Biochemist: The target is the regulatory protein RecX from Enterobacterales, possibly just one domain of it: VTQNYGQAQRIRSELMQKGVDKERILAAFENSEIDWCQLAKEVAQRKFSETLPVEWKEKAKVQRYLLYRGFFQEEIQSIYTDSVE

The starting binder is a nanobody: QVQLQESGGGLVQAGGSLRLSCAVSGIIFSMSIMYWYRQAPGKQRELVAIIVTEDNPSYADSAKGRFTISRDNTKNTVYLQMDNLKPEDTAVYYCNADFDDIEYWGQGTQVTVSS

Backbone model:
Amino acid sequence: VTQNYGQAQRIRSELMQKGVDKERILAAFENSEIDWCQLAKEVAQRKFSETLPVEWKEKAKVQRYLLYRGFFQEEIQSIYTDSVE
Amino acid sequence: QVQLQESGGGLVQAGGSLRLSCAVSGIIFSMSIMYWYRQAPGKQRELVAIIVTEDNPSYADSAKGRFTISRDNTKNTVYLQMDNLKPEDTAVYYCNADFDDIEYWGQGTQVTVSS
Repeated sequence: VTQNYGQAQRIRSELMQKGVDKERILAAFENSEIDWCQLAKEVAQRKFSETLPVEWKEKAKVQRYLLYRGFFQEEIQSIYTDSVE
Repeated sequence: QVQLQESGGGLVQAGGSLRLSCAVSGIIFSMSIMYWYRQAPGKQRELVAIIVTEDNPSYADSAKGRFTISRDNTKNTVYLQMDNLKPEDTAVYYCNADFDDIEYWGQGTQVTVSS
């Protein structure tokens, strides 16, 4: 399941950089089967470690990295919580 | 030519409030992590607050419940609202930006809290 999710991340990041609002970006991907919250966690774990950093300065760097990779704040915040639904 | 310019410091009585501002130019502000540090006389510089996005602040234990960091990406400015100030909050306060893994520092603004 390591498919072309990287392209989707890149496209979303480019849309965010061009100033497209969040609602329009979400609509552009509404038919995708991507679990963005799970993808954010996997991307962060691959870049940093399977046990994500918890020290607050290192957490800030993880969060910025994910913002740069095209994730939204709620998706980023989800990587440090196990709450689902 | 990155510039970080702090303002809003000064002398205040214990229990009072101050709002610090840091205006940033020369980087893509919305893509930066912004920090507030402080350094009291004779002590090491310490991190007070971090903000990654408008919705993602975090604080040192000494600041929780009294200080609020915020940012306005349309004005390229980060703020530190300091409430219920105590004499031990006396320090030079510095803003710091991390953009593209390069750190940039302001010159600092003095905050003095009298008893």

How does it sit?

Structural biologist: All structures and outcomes here are computed rather than measured. Numbering runs sequentially along each chain, without an antibody scheme.

In the binder's CDR1 loop, Met31 rests on target Tyr68, Ile33 on target Ala60, Lys61 and Arg64, and Tyr35 on target Lys57. In CDR2, Ile50 and Ser58 meet target Trp56, Val52 lies against the target helix around Gln63, and Thr53 hydrogen-bonds to target Gln73. In CDR3, Asp98 and Asp101 form salt bridges with target Arg64. The framework adds Leu47 and its own Ala60 against target Trp56, and a hydrogen bond from Tyr37 to target Lys57.

Biochemist: Taking that as the parent sequence, what about mutating binder Ile33 to Glu, Val52 to Ala and Tyr59 to Arg?

Structural biologist: Ile33 and Val52 both cover target Ala60 and Arg64, while Tyr59 grazes target Trp56. The variant is predicted to destabilize the complex greatly. No reliable pose emerges, perhaps because two hydrophobic contacts weaken at once.

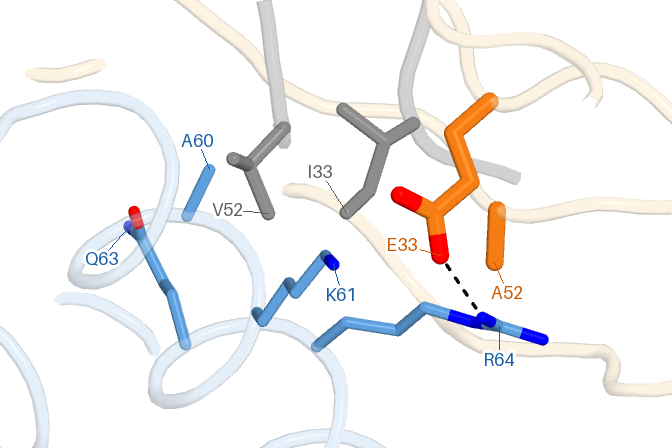
Ile33 to Glu and Val52 to Ala near target Ala60 and Arg64, with old side chains gray, new ones orange and target residues blue. The close-ups each come from a single predicted structure, whose polar contacts are dashed; the discussion ignores those that don't recur across predictions.

Biochemist: And Met31 to Tyr with Ile50 to Trp?

Structural biologist: Met31 touches target Tyr68, and Ile50 target Trp56 and Lys57. This pair is predicted to impair binding. Its placement is uncertain, but the larger rings may not fit.

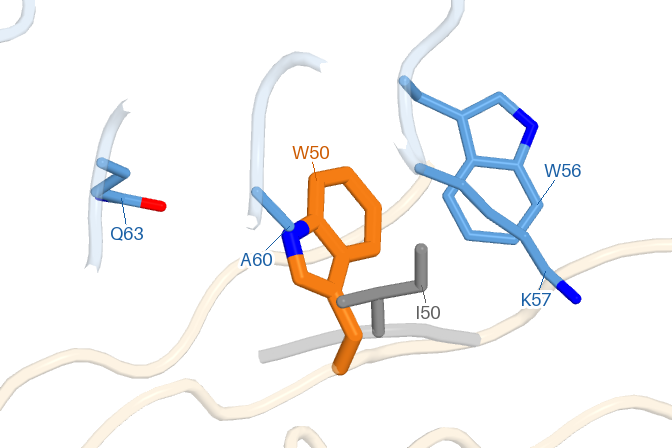
Ile50 to Trp beside target Trp56 and Lys57.

Biochemist: What about Ile33 to Ala with Val52 to Ile?

Structural biologist: Both lie on the target helix spanning Ala60 to Arg64. The variant is predicted to improve binding and becomes the parent sequence. Ala33 touches only target Arg64, while Ile52 reaches target Leu67. Binder Ile28 gains target Gln17, and Met31 gains target Met16 and Gln17, although hydrogen bonds to target Lys57 and Arg64 disappear. Redistributing bulk may let the loops settle better.

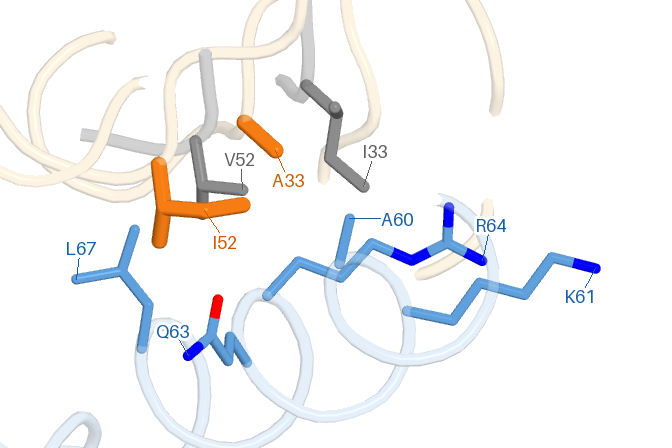
Val52 to Ile and Ile33 to Ala against target Ala60, Arg64 and Leu67.

Biochemist: Ser30 to Arg and Asp100 to Gly?

Structural biologist: Ser30 brushes target Leu67, and Asp100 hydrogen-bonds to target Tyr68. Together the mutations are predicted to stabilize the complex, and both carry forward. Arg30 lies against target Met16 and Gly19, bonding to the Met16 backbone, and binder Asp55 gains a hydrogen bond to target Gln73. These gains may outweigh Gly100's nearly losing contact with target Tyr68.

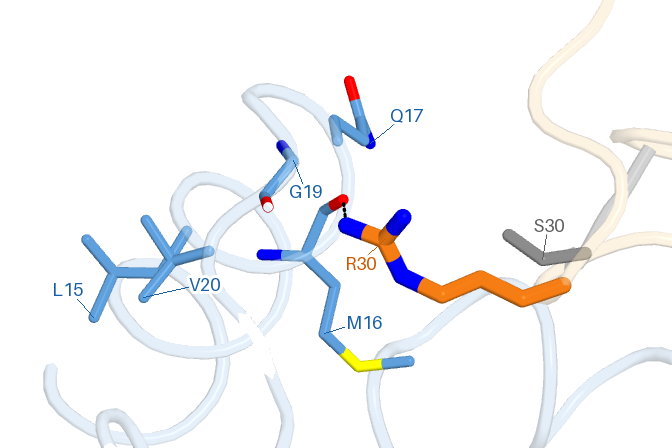
Ser30 to Arg near target Met16 and Gly19.

Biochemist: How do Thr53 to Asn, Glu54 to Tyr and Tyr59 to Ile fare?

Structural biologist: Thr53 hydrogen-bonds to target Gln73, which Glu54 skims, and Tyr59 skims target Trp56. They are predicted to be very damaging. There is no dependable pose, though disturbing Thr53's bond could contribute.

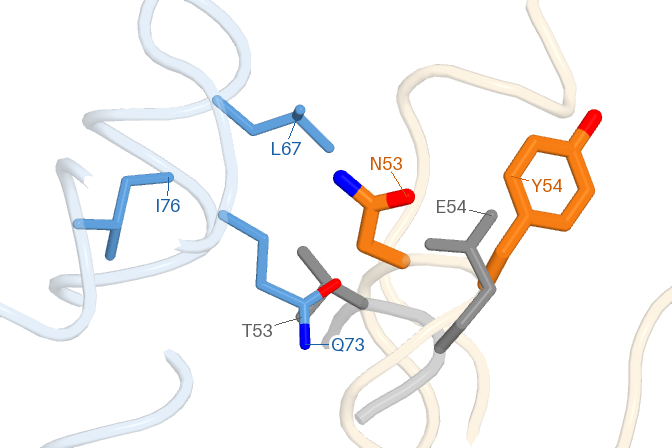
Thr53 to Asn and Glu54 to Tyr near target Leu67 and Gln73.

Biochemist: Ile28 to Arg with Tyr59 to Ser?

Structural biologist: Ile28 leans on target Gln17, and Tyr59 lightly touches target Trp56. Binding is predicted to be severely impaired. With the arrangement unresolved, contacts cannot say which mutation matters.

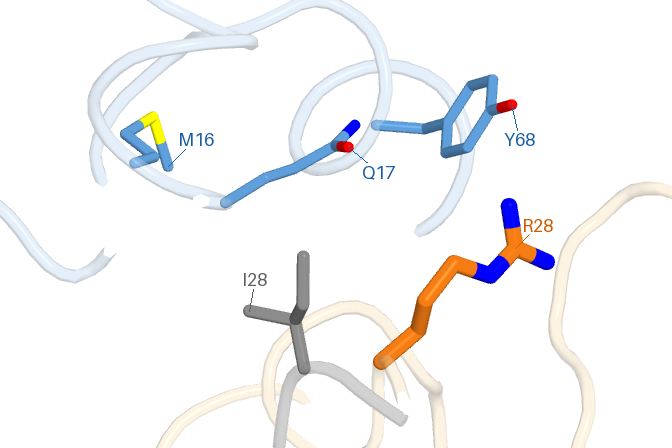
Ile28 to Arg near target Met16, Gln17 and Tyr68.

Biochemist: What happens with Asn56 to Ser and Phe99 to Tyr?

Structural biologist: Binder Asn56 hydrogen-bonds to target Gln63, and Phe99 sits against target Tyr68. The pair is predicted to destabilize the complex. Ser56 merely grazes target Gln77, and Tyr99 finds no lasting partner. Serine is probably too short for the bond, and the added ring hydroxyl may disturb packing.

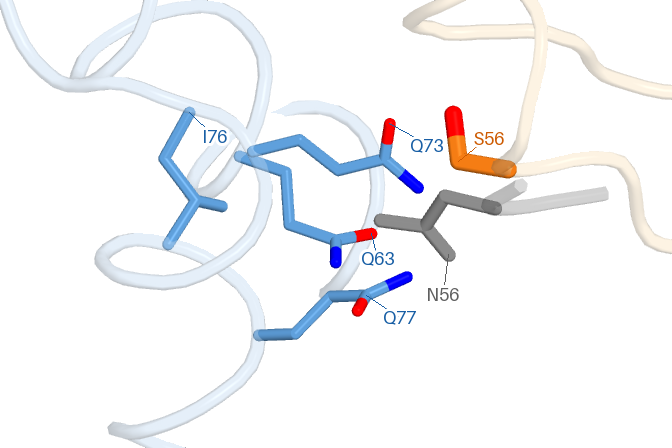
Asn56 to Ser near target Gln63 and Gln77.

Biochemist: Arg30 to Asp and Ile52 to Trp?

Structural biologist: Arg30 bonds to the backbone of target Met16, while Ile52 nestles among target Ala60, Gln63, Arg64 and Leu67. This is predicted to be highly damaging. No pose is trustworthy, but aspartate cannot donate arginine's hydrogen bond, and tryptophan probably crowds the helix.

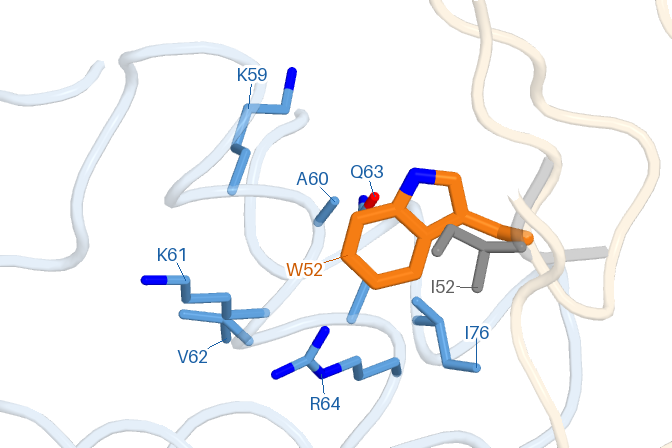
Ile52 to Trp, overlaid on the parent's pose, near target Ala60, Gln63 and Arg64.

Biochemist: And Ile50 to Thr with Asp55 to Ser?

Structural biologist: Ile50 contacts target Trp56 and Ala60, and Asp55 hydrogen-bonds to target Gln73 and Gln77. The complex is predicted to be strongly destabilized, with no clear geometry. Losing nonpolar surface beside the tryptophan is one possible cause.

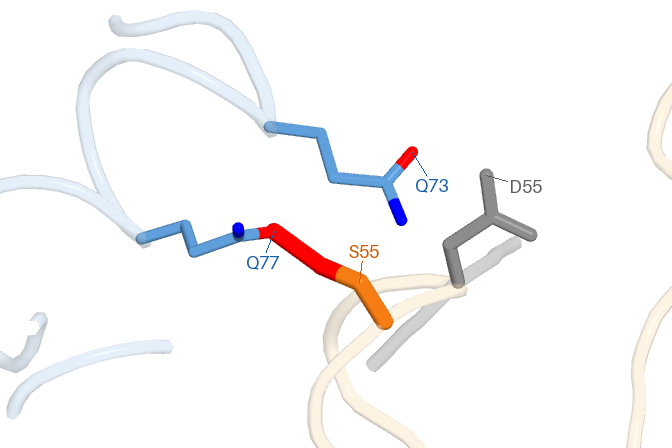
Asp55 to Ser beside target Gln73 and Gln77.

Biochemist: Ser32 to Pro with Tyr59 to Leu?

Structural biologist: They only brush target Leu67 and Trp56, respectively. The mutations are predicted to impair binding greatly, leaving no convincing pose. Such faint contacts don't explain that, though proline might distort CDR1.

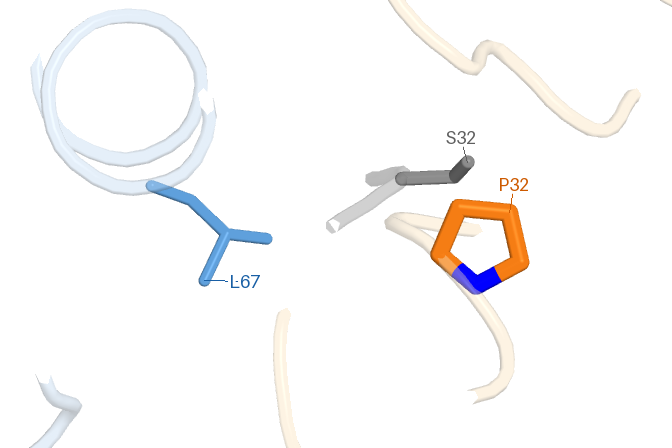
Ser32 to Pro near target Leu67.

Biochemist: What of Ile50 to Met, Asp98 to Glu and Asp101 to Glu?

Structural biologist: Ile50 meets target Trp56 and Ala60. Asp98 forms a salt bridge with target Arg64, which Asp101 now hardly reaches. The combination is predicted to be severely damaging, and the binder cannot be placed reliably. The charges are unchanged, so side-chain length or shape probably matters.

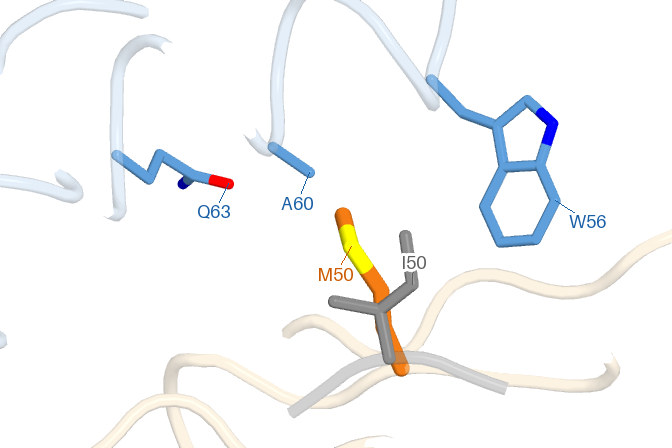
Ile50 to Met near target Trp56 and Ala60.

Biochemist: Ile52 to Tyr, Asn56 to Pro and Phe99 to Leu?

Structural biologist: Ile52 fits against the target helix, Asn56 bonds to its Gln63, and Phe99 touches its Tyr68. These are predicted to destabilize the complex sharply. The pose is unsettled, but tyrosine may be too bulky, and proline lacks the hydrogen-bonding side chain.

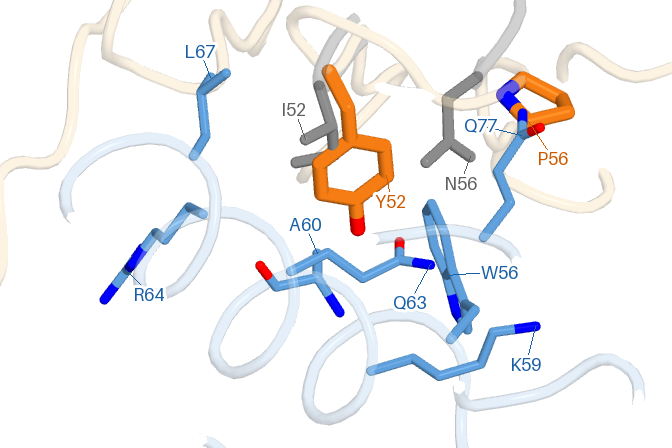
Ile52 to Tyr and Asn56 to Pro, overlaid on the parent's pose, near target Ala60, Gln63 and Leu67.

Biochemist: How about Pro57 to Ala, Ser58 to Thr and Asp98 to Tyr?

Structural biologist: Pro57 has no persistent contact, Ser58 grazes target Trp56, and Asp98 pairs with target Arg64. This variant is predicted to be advantageous and becomes the parent sequence. Ala57 stays clear, Thr58 presses on target Trp56, and Tyr98 lies against target Arg64. Binder Asn56 takes over from Asp55 in bonding to target Gln73. Better packing may repay the lost salt bridge, though no single mutation can be credited.

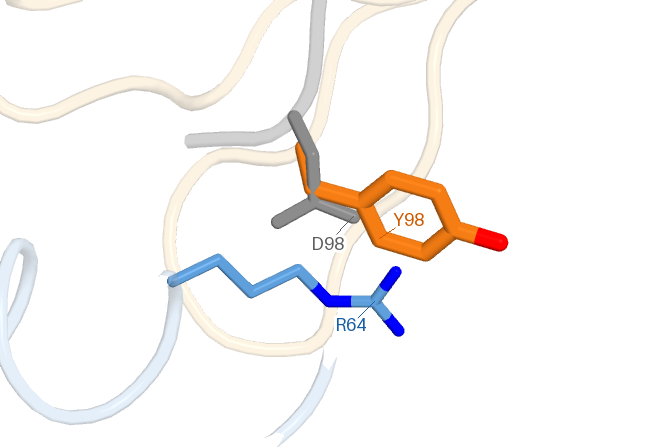
Asp98 to Tyr beside target Arg64.

Biochemist: Tyr35 to Trp with Asn56 to Leu?

Structural biologist: Tyr35 now hydrogen-bonds to target Arg64, and Asn56 to target Gln63 and Gln73. The pair is predicted to impair binding severely. No credible pose results, plausibly because the hydroxyl and amide making those bonds are gone.

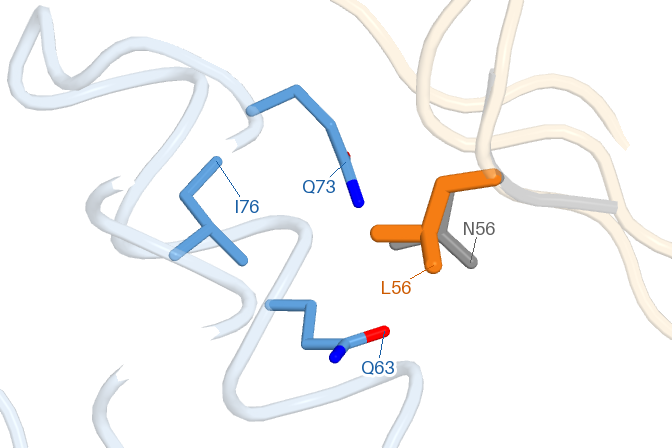
Asn56 to Leu, overlaid on the parent's pose, near target Gln63 and Gln73.

Biochemist: And Tyr35 to Pro with Asp55 to Arg?

Structural biologist: Tyr35 bonds to target Arg64, while Asp55 just skims target Gln73. This is predicted to be very damaging. Arg55 gains a salt bridge with target Glu74, but Pro35 holds no contact, binder Ile50 leaves target Trp56, and Ile52 leaves target Ala60 and Arg64. A peripheral charge pair apparently cannot replace central packing.

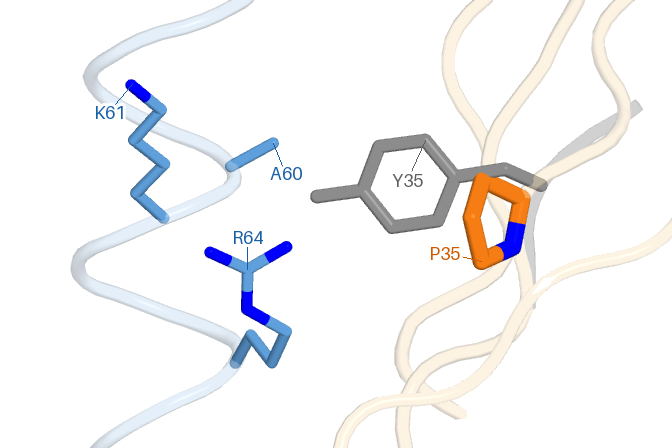
Tyr35 to Pro near target Ala60, Lys61 and Arg64.

Biochemist: Thr53 to Ser and Tyr98 to Gly?

Structural biologist: Thr53 bonds to target Gln73, and Tyr98 covers target Arg64. The variant is predicted to destabilize the complex. Ser53 keeps its bond, but Gly98 scarcely touches the arginine, which instead engages binder Glu103 and the Gly100 backbone. Binder Ile52 loses target Arg64 and Leu67, and Asn56 loses its bond to target Gln73. Removing the ring may shift the interface.

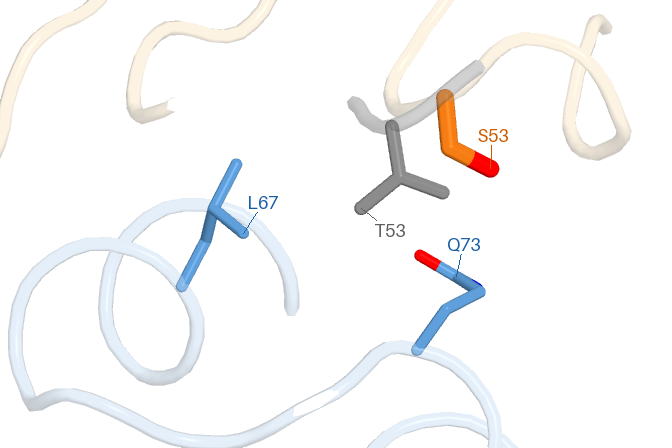
Thr53 to Ser near target Leu67 and Gln73.

Biochemist: What about Ser32 to Asp with Ile52 to Thr?

Structural biologist: Ser32 brushes target Leu67, and Ile52 contacts target Ala60, Gln63, Arg64 and Leu67. Binding is predicted to be greatly impaired. The geometry is uncertain, but threonine may be too small and polar for that patch.

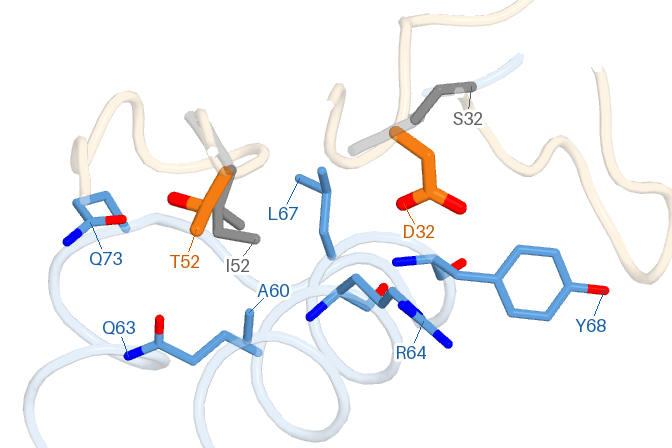
Ile52 to Thr and Ser32 to Asp, overlaid on the parent's pose, near target Arg64 and Leu67.

Biochemist: Ile28 to Asp and Asn56 to Arg?

Structural biologist: Ile28 rests on target Gln17, and Asn56 bridges target Gln63 and Gln73. These mutations are predicted to destabilize the complex strongly, yielding no reliable arrangement. Aspartate may pack poorly, and arginine may be too long for the bridge.

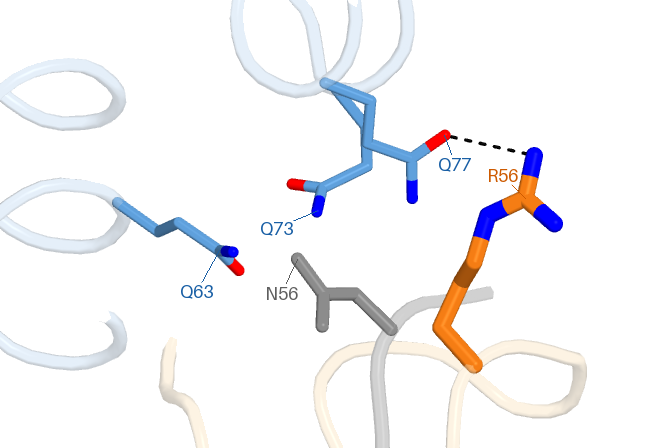
Asn56 to Arg near target Gln63, Gln73 and Gln77.

Biochemist: And Tyr98 to Asp with Gly100 to Asp?

Structural biologist: Tyr98 lies on target Arg64, and Gly100 grazes target Tyr68. Restoring both aspartates is predicted to impair binding. Binder Asp98 and Asp101 form salt bridges with target Arg64, Asp100 brushes it, and Thr58 gains a hydrogen bond to target Trp56. However, binder Tyr35 and Ile52 both lose the arginine, suggesting that packing and hydrogen bonding around it count for more than added charge.

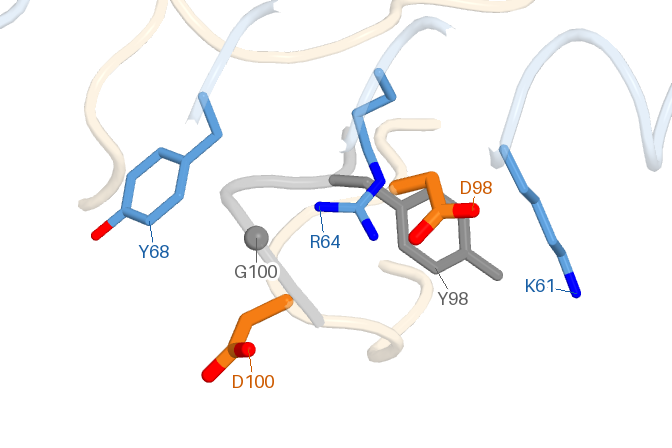
Tyr98 to Asp and Gly100 to Asp near target Arg64 and Tyr68.

Biochemist: Which design comes out best overall?

Structural biologist: The one carrying Ser30 to Arg, Ile33 to Ala, Val52 to Ile, Pro57 to Ala, Ser58 to Thr, Asp98 to Tyr and Asp100 to Gly. Together these are predicted to improve binding greatly over the start.

Its sequence is: QVQLQESGGGLVQAGGSLRLSCAVSGIIFRMSAMYWYRQAPGKQRELVAIIITEDNATYADSAKGRFTISRDNTKNTVYLQMDNLKPEDTAVYYCNAYFGDIEYWGQGTQVTVSS

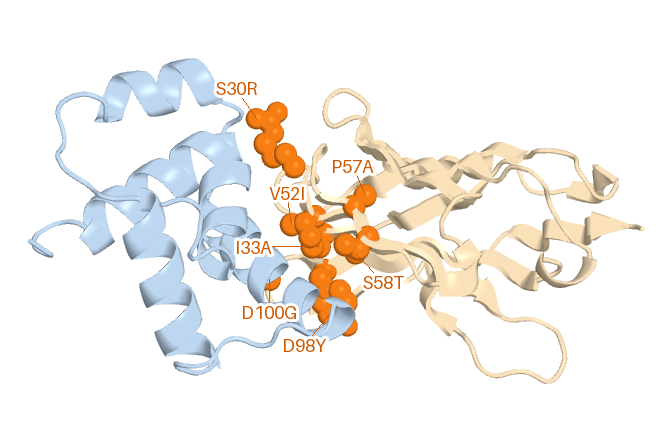
The whole final complex, with the target pale blue, the binder pale orange and side chains that differ from the start as orange spheres.

Biochemist: So what does this target want from a binder?

Structural biologist: The predictions favor a closely fitted hydrophobic center, with binder Leu47, Ile50 and Thr58 around target Trp56, Ile52 against the target helix from Ala60 to Leu67, and a small Ala33 alongside. For target Arg64, they favor a hydrogen bond from binder Tyr35 and a ring at 98 over extra aspartates.

Around that center, they favor compact polar groups, with binder Thr53 and Asn56 bonding to target Gln73, and Asn56 also to target Gln63. Nonpolar binder Ile28, Met31 and Phe99 cover the target's Met16, Gln17 and Tyr68 patch, while binder Asp101 pairs with target Lys47. Binder Arg30 and Gly100 are favored as a pair, though neither is among the final design's main contacts.

The mutations come in groups, so individual preferences remain inferences. Still, the predictions argue against aromatic or smaller replacements at binder 50 and 52, prolines at 32, 35 or 56, replacing Asn56 or Tyr59, and giving up central packing for a new salt bridge.